# Shaping a nanobody against a Bdellovibrio DUF3857 protein

A tryptophan sits midway along the target strand that this nanobody's CDR3 loop pairs with, backbone to backbone. The target is a DUF3857 domain-containing protein from an unclassified Bdellovibrio, possibly just one domain of it. All structures and outcomes here are computed, not measured, so real binding may differ.

Target sequence: MKSLFAALLVSLAFLGSAHASEWTHVLTTTLMTTSPDYKDILIHERGTYSEIRLQVMGHARIDRFDTISHVLWGKQVFGLDGEYQPEDVRTATLDKATKIRWVRIYASSLPEGMPIPVRIWMR

Starting nanobody: QVQLVESGGGLVQAGGSLRLSCAASGRTSSIYAMGWFRQAQGKEREFVATIFWSDGDTYYTNSVKGRFTISRDDATNTVYLQMNSLKPEDTAIYYCAAAAPFRRYSRRDFNLFAYWGQGTQVTVSS

In silico complex, binder last:
Amino acid sequence: MKSLFAALLVSLAFLGSAHASEWTHVLTTTLMTTSPDYKDILIHERGTYSEIRLQVMGHARIDRFDTISHVLWGKQVFGLDGEYQPEDVRTATLDKATKIRWVRIYASSLPEGMPIPVRIWMR
Amino acid sequence: QVQLVESGGGLVQAGGSLRLSCAASGRTSSIYAMGWFRQAQGKEREFVATIFWSDGDTYYTNSVKGRFTISRDDATNTVYLQMNSLKPEDTAIYYCAAAAPFRRYSRRDFNLFAYWGQGTQVTVSS
Repeated sequence: MKSLFAALLVSLAFLGSAHASEWTHVLTTTLMTTSPDYKDILIHERGTYSEIRLQVMGHARIDRFDTISHVLWGKQVFGLDGEYQPEDVRTATLDKATKIRWVRIYASSLPEGMPIPVRIWMR
Repeated sequence: QVQLVESGGGLVQAGGSLRLSCAASGRTSSIYAMGWFRQAQGKEREFVATIFWSDGDTYYTNSVKGRFTISRDDATNTVYLQMNSLKPEDTAIYYCAAAAPFRRYSRRDFNLFAYWGQGTQVTVSS
């Protein structure tokens, strides 16, 4: 009975703060057919993050997504690559919480001369 | 290709100040960040400070915050590290580094600091 009450109280506390790990909208930018075949996007929100959410507002193939730390150490993120339809959203979990200074997005199958908006959240 | 030359190292008493300089030459127009690293004897090289070229944003390792200031001079392609309130623990070889674009599609982990200076010794005596 004591462990059930403790578990219930802890569960009620977490239920009351079920949104404690809120997504931070860190960036809206655009993708275009440019050289080089990637875009570096600065993250002004200086935090430590363990999850990334990417929304692509048009037809595109995301070939690769990297995080780059404040010491310019880059890591490939898995789970955000693939074919996107307009407004598709994907979420990826990082191996560990990471200080992210910017992200690098490789994209293809972009419409010629048309910028495709993307939105990025992190937590 | 980019060449980096550090200067301004030397011997200084604890509590003193020193200013390091790093002059970049060669194909510098592609540089988007420069930084300082240091390596104490018997230790691994560690990050000290970075400055980003596009917006001038800076980042410091915790042990130097409030004491060290990184800055740049676009006219001379030079980055400085002003080191105040120096401690014996700051004794190290200080390296300048620069980041420039290169494509890395096949590697999962990579470092964007492509160019490094030879280092300058900083010694802080008690």

Numbering is sequential along each chain, not by an antibody scheme. That tryptophan is target W73. Mutations are always in the binder, and each step is compared with the parent sequence, the best design up to that point.

## CDR2 and the paired strand

Step 1 makes T58S+Y59L in CDR2. T58 has no steady contact, while Y59 rests against target H70. Predicted binding is impaired, and the parent sequence stays. The model cannot place the variant confidently. Losing the ring beside H70 may matter, but the two mutations are not separated.

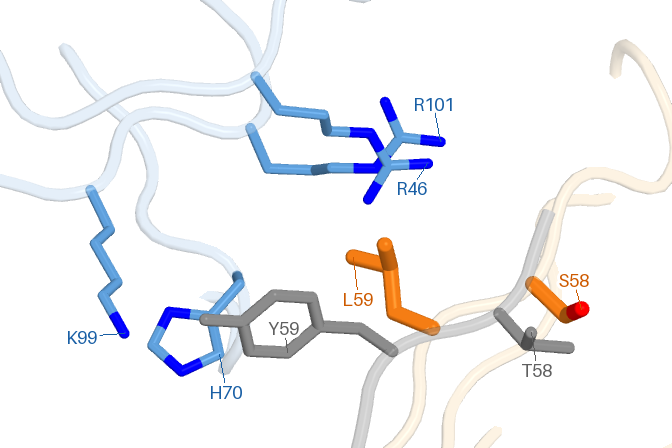
Y59L+T58S near target R46, H70, K99 and R101, with old side chains gray, new ones orange and target residues blue. Only one of the repeated predictions is pictured each time, with dashes for its possible hydrogen bonds; a bond that most other predictions lack is treated as absent in the text.

Step 2 makes F110Y in CDR3. F110 lies against target D66, G74 and K75 and pairs its backbone with G74. Predicted binding goes up, and Y110 is carried forward. Tyrosine keeps the pairing and adds a hydrogen bond to D66. Its hydroxyl probably gives that acidic side chain a partner that phenylalanine cannot offer.

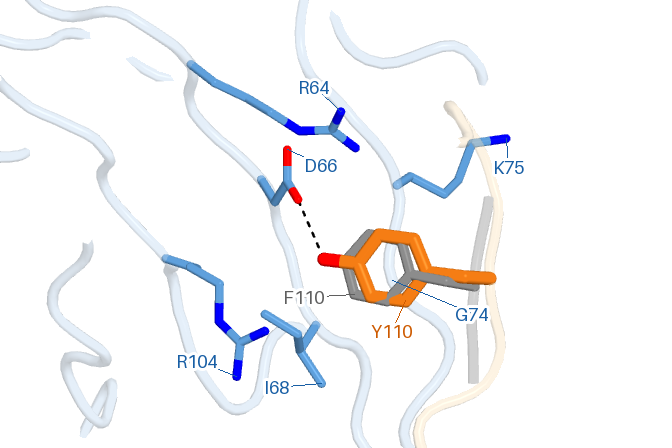
F110Y beside target D66, I68, G74 and K75.

Step 3 combines F52D+Y110E. In CDR2, F52 touches target H70, L72, R101 and W102, while Y110 bonds to target D66. The modelled grip is far looser, so both are dropped. No reliable pose emerges. Either could be responsible: one puts charge on a largely hydrophobic patch, and the other puts an acid beside an acid.

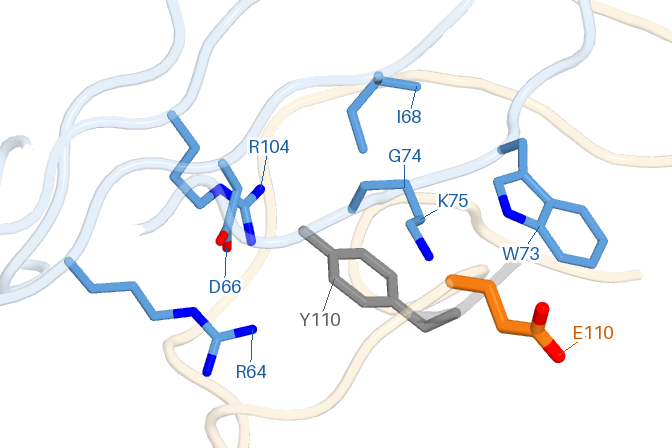
Y110E near target R64, D66, G74 and K75.

Step 4 makes D109E, at a CDR3 residue lying against target W73 and K75. Predicted binding improves, and E109 joins the parent sequence. Glutamate keeps both contacts, hydrogen-bonds to W73 and forms a salt bridge with K75. The extra methylene likely brings the carboxylate within better reach of them.

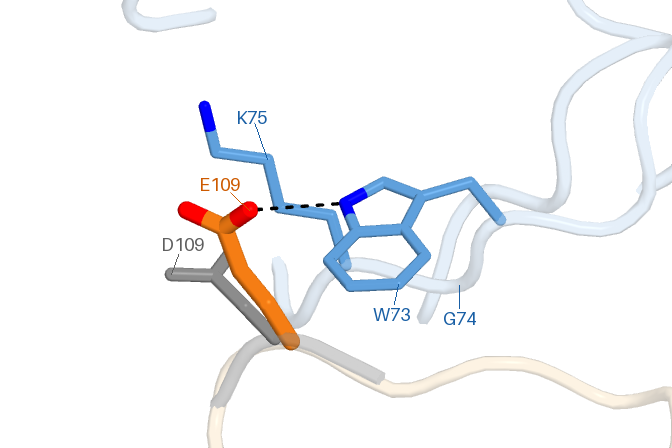
D109E beside target W73, G74 and K75.

Step 5 makes L112F in CDR3. L112 nestles against target I68, L72 and W102 and pairs its backbone with L72. Computed binding goes down, and leucine stays. Phenylalanine retains these contacts and also reaches target R104, so the contacts do not explain the loss. The rigid ring may simply fit less comfortably.

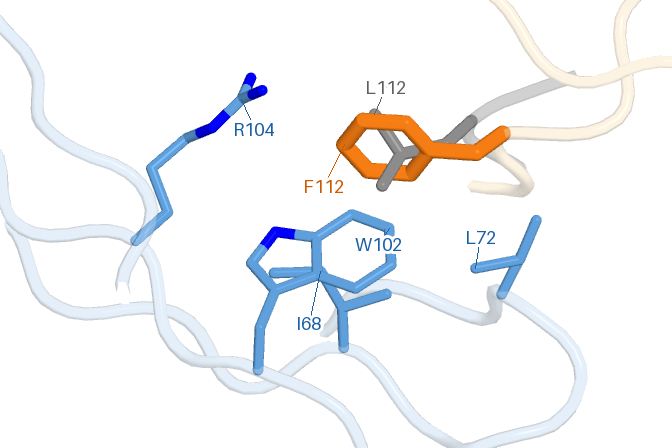
L112F among target I68, L72, W102 and R104.

Step 6 combines S106N+R108K in CDR3. S106 grazes target R64. R108 pairs its backbone with target Q76, touches F78 and forms a salt bridge with D95, but sits near the like charge of K75. The predicted grip is about the same, and the parent sequence stays. N106 still only grazes R64. K108 keeps the pairing and F78 but loses both the salt bridge and the repulsion, which may offset each other.

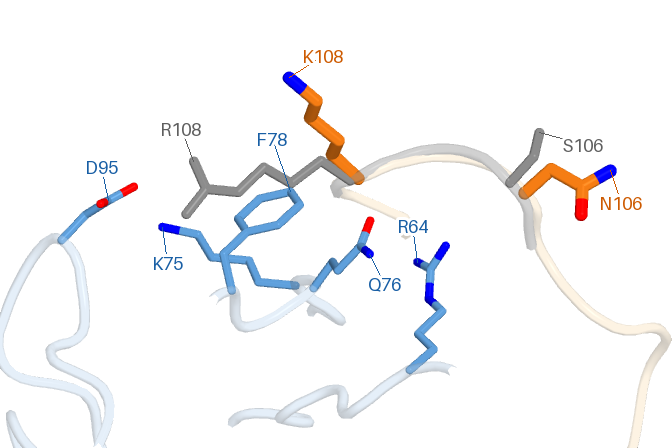
R108K+S106N near target R64, K75, Q76, F78 and D95.

Step 7 makes Y110D+L112I, replacing the ring that bonds to target D66 and the leucine against target I68, L72 and W102. Modelled binding is impaired, and neither is kept. I112 preserves leucine's contacts, but D110 holds only the backbone pairing, and binder E109 loses its hydrogen bond to W73. This suggests position 110 as the larger cost, without isolating it.

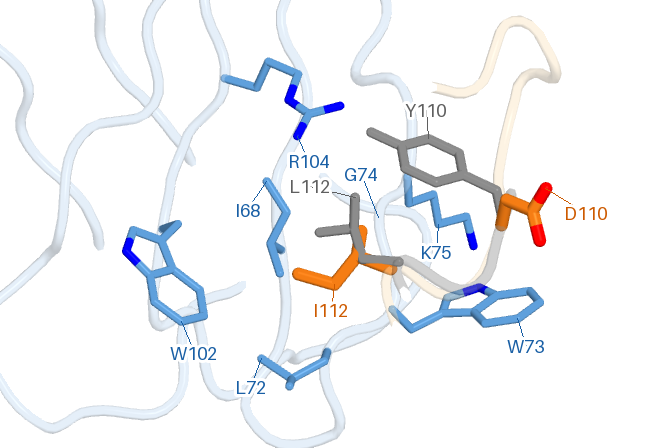
Y110D+L112I near target I68, L72, W73, G74 and W102.

Step 8 makes Y59F+Y110L. Y59 now hydrogen-bonds to target R46 and R101 as well as touching H70, and Y110 bonds to target D66. Predicted binding falls steeply, leaving the parent sequence in place. The variant has no dependable pose. Both mutations remove a hydroxyl, so lost hydrogen bonds are a plausible cause.

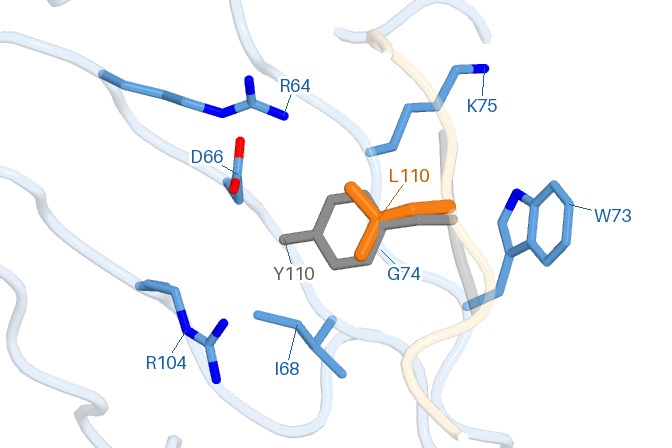
Y110L near target R64, D66, G74 and K75.

## The flanks of the strand

Step 9 combines D57R+F102M+R108K. In CDR2, D57 forms salt bridges with target R46 and R101. In CDR3, F102 brushes target Y38, and R108 contacts target Q76, F78 and D95. The expected grip is tighter, and all three are carried forward.

R57 hydrogen-bonds to the backbone of target H44, despite the nearby positive charges of R46 and R101. M102 settles against target D40 and W102, and K108 behaves as in step 6. The new contacts may outweigh the lost salt bridges, but no single mutation can take the credit.

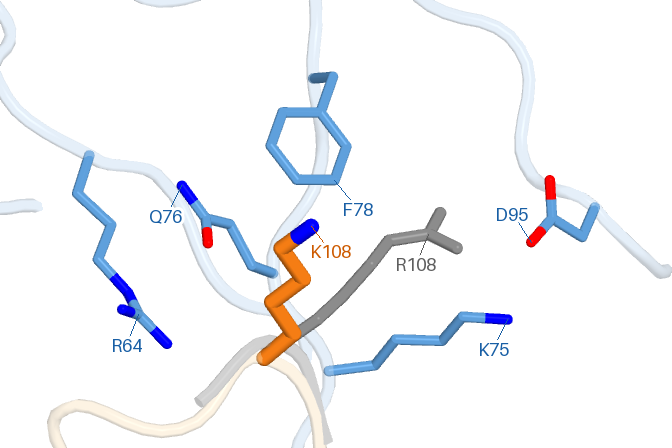
R108K near target K75, Q76, F78 and D95.

Step 10 makes E109D, shortening the side chain that touches target W73 and forms a salt bridge with K75. Predicted binding is severely impaired, so glutamate stays. Aspartate touches only W73, and binder M102 loses its contacts too. Together with step 4, this suggests that reach matters here, since the charge is the same.

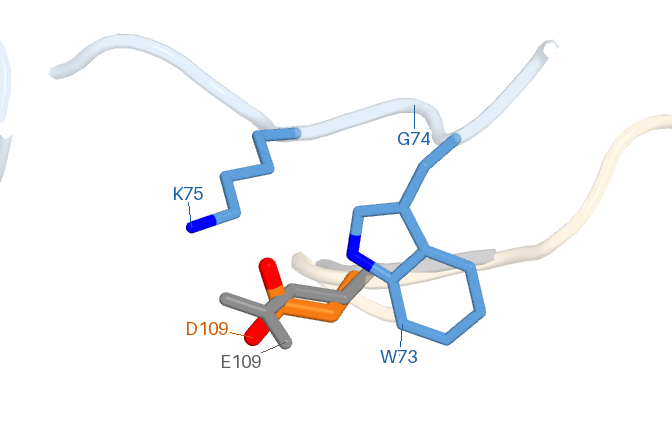
E109D beside target W73, G74 and K75.

## Around target L72 and W102

Step 11 makes Y32F+F113V. In CDR1, Y32 touches target L72 and W102, while F113 in CDR3 touches target V71 and L72. Computed binding goes up, and both enter the parent sequence. F32 keeps only W102 and V113 only L72, but binder T50 and A99 now meet L72, while M102 loses its side-chain packing. Smaller residues may let the binder close around L72, though their separate effects are unknown.

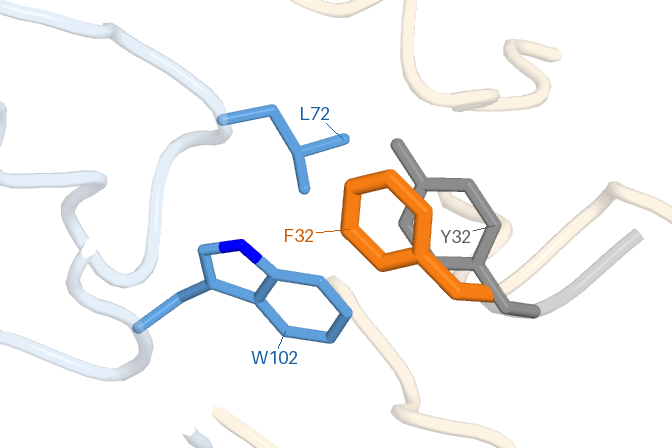
Y32F beside target L72 and W102.

Step 12 combines W53R+S106N+V113F. W53 in CDR2 has no steady contact, S106 skims target R64, and V113 touches target L72. The predicted grip is looser, and none is kept. R53 and N106 make no lasting contact. F113 still touches L72, but binder T50 loses both L72 and its hydrogen bond to the H70 backbone. Bulk at 113 may interfere, consistent with step 11, though it is not isolated.

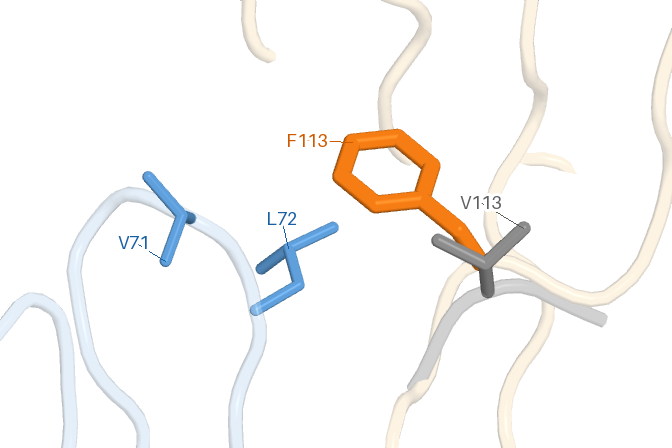
V113F beside target V71 and L72.

Step 13 makes F52I+D55G in CDR2. F52 lies against target H70, L72 and R101, and D55 forms a salt bridge with R101. Modelled binding is greatly impaired, and both are discarded. The model finds no convincing placement. As in step 3, the ring at 52 is gone, but the lost salt bridge or glycine's flexibility could also be responsible.

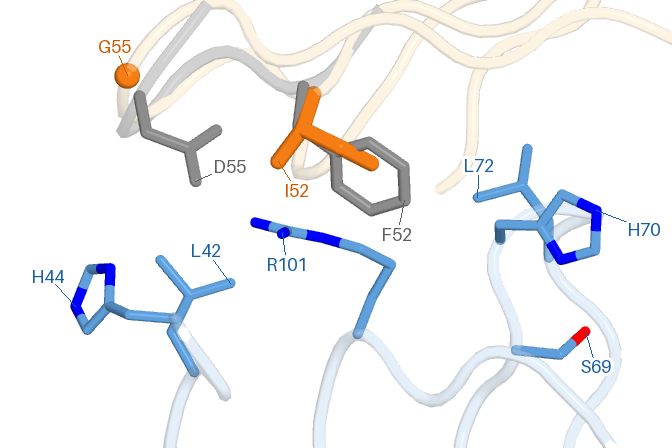
F52I+D55G, laid onto the earlier design's pose, near target H44, H70, L72 and R101.

## Along the CDR3 backbone

Step 14 makes R107W+L112K. R107 has a backbone hydrogen bond with target R64, while L112 touches target I68 and L72 and pairs with L72. Predicted binding drops sharply, and the parent sequence stays. The pose shifts, W107 finds no steady partner, and K112 merely grazes target R104. A charge probably suits this hydrophobic spot poorly, although W107 may contribute.

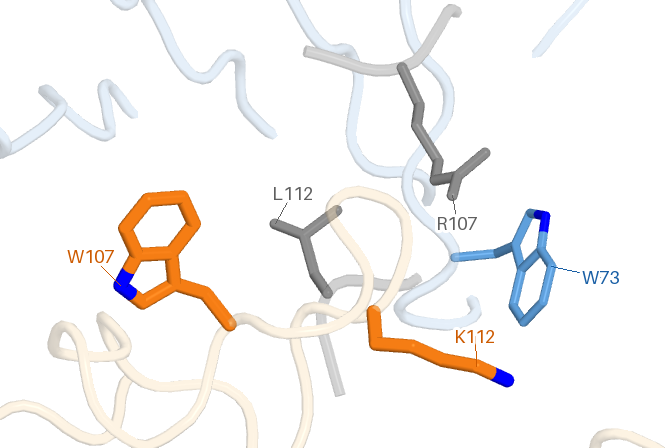
L112K+R107W near target W73, with the old binder laid onto the new pose.

Step 15 makes P101G+S106N in CDR3. P101 barely reaches target D40 and R104, and S106 barely reaches target R64. The computed grip is tighter, and both are carried forward. G101 has no steady contact and N106 remains peripheral, but binder F52 regains target W102 and binder R104 meets target Y38, while other loop contacts lapse. Direct contacts do not explain the gain; replacing proline may let the loop settle differently.

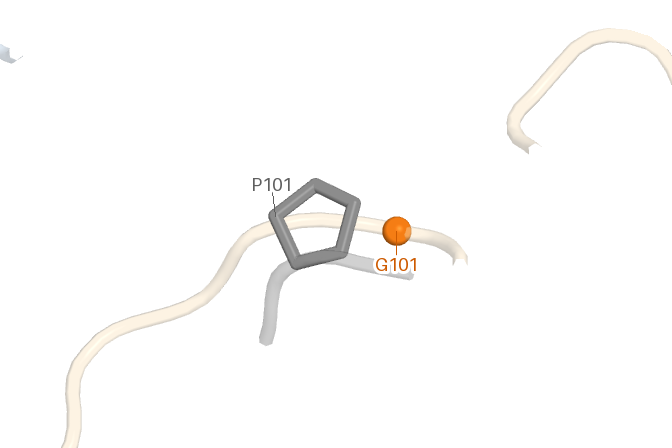
P101G, with the old binder laid onto the new pose and no target residue close enough to draw.

Step 16 makes Y110F+L112P. Y110 bonds to target D66, and L112 touches target I68, L72 and W102 while pairing with L72. Predicted binding is heavily impaired, and neither is kept. F110 retains packing but loses the D66 hydrogen bond. P112 loses W102 and the backbone pairing, as expected for a residue without an amide hydrogen. Both losses probably count.

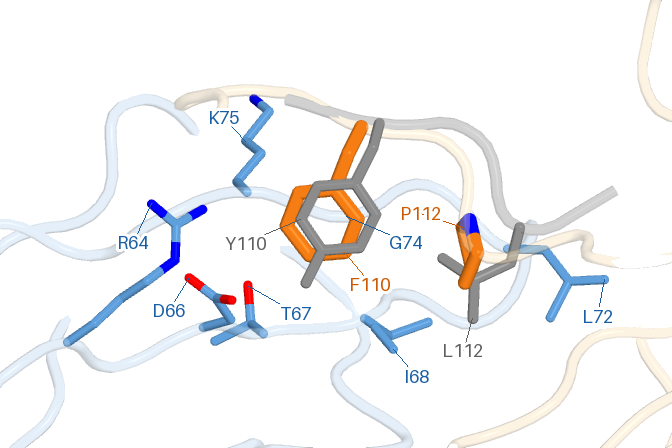
Y110F+L112P near target D66, I68, L72, G74 and K75.

## The assembled interface

The best design comes from step 15 and carries Y32F+D57R+P101G+F102M+S106N+R108K+D109E+F110Y+F113V. It is predicted to bind far better than the start, with a confidently modelled interface.

Final nanobody: QVQLVESGGGLVQAGGSLRLSCAASGRTSSIFAMGWFRQAQGKEREFVATIFWSDGRTYYTNSVKGRFTISRDDATNTVYLQMNSLKPEDTAIYYCAAAAGMRRYNRKEYNLVAYWGQGTQVTVSS

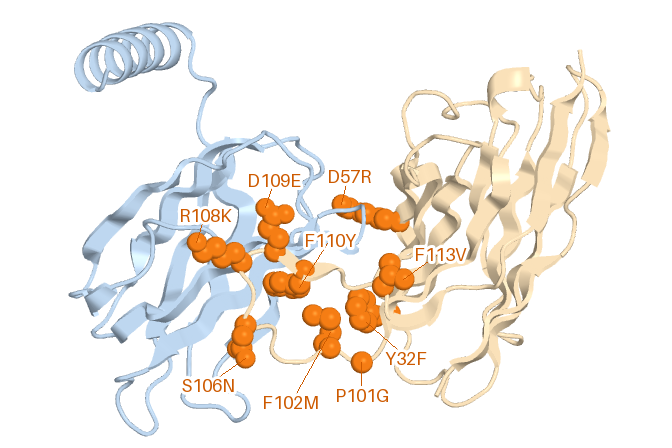
The final complex, with the target pale blue, the binder pale orange and side chains that differ from the start as orange spheres.

The predictions favor a CDR3 that pairs binder positions 108, 110 and 112 with the backbone of target Q76, G74 and L72. Single mutations give the clearest preferences: glutamate at 109 to reach target W73 and K75, tyrosine at 110 to bond with target D66, and leucine over phenylalanine at 112, against target I68, L72 and W102.

On evidence from combined mutations, the predictions also favor keeping binder F52 and Y59 against target H70 and R101, with D55 as a salt-bridge partner for R101. Valine at 113 beside target L72 and glycine at 101 both appear in variants predicted to improve. The changes to avoid are a shorter acid at 109, loss of the ring at 52 or the tyrosine at 110, and a ring, charge or proline at 112.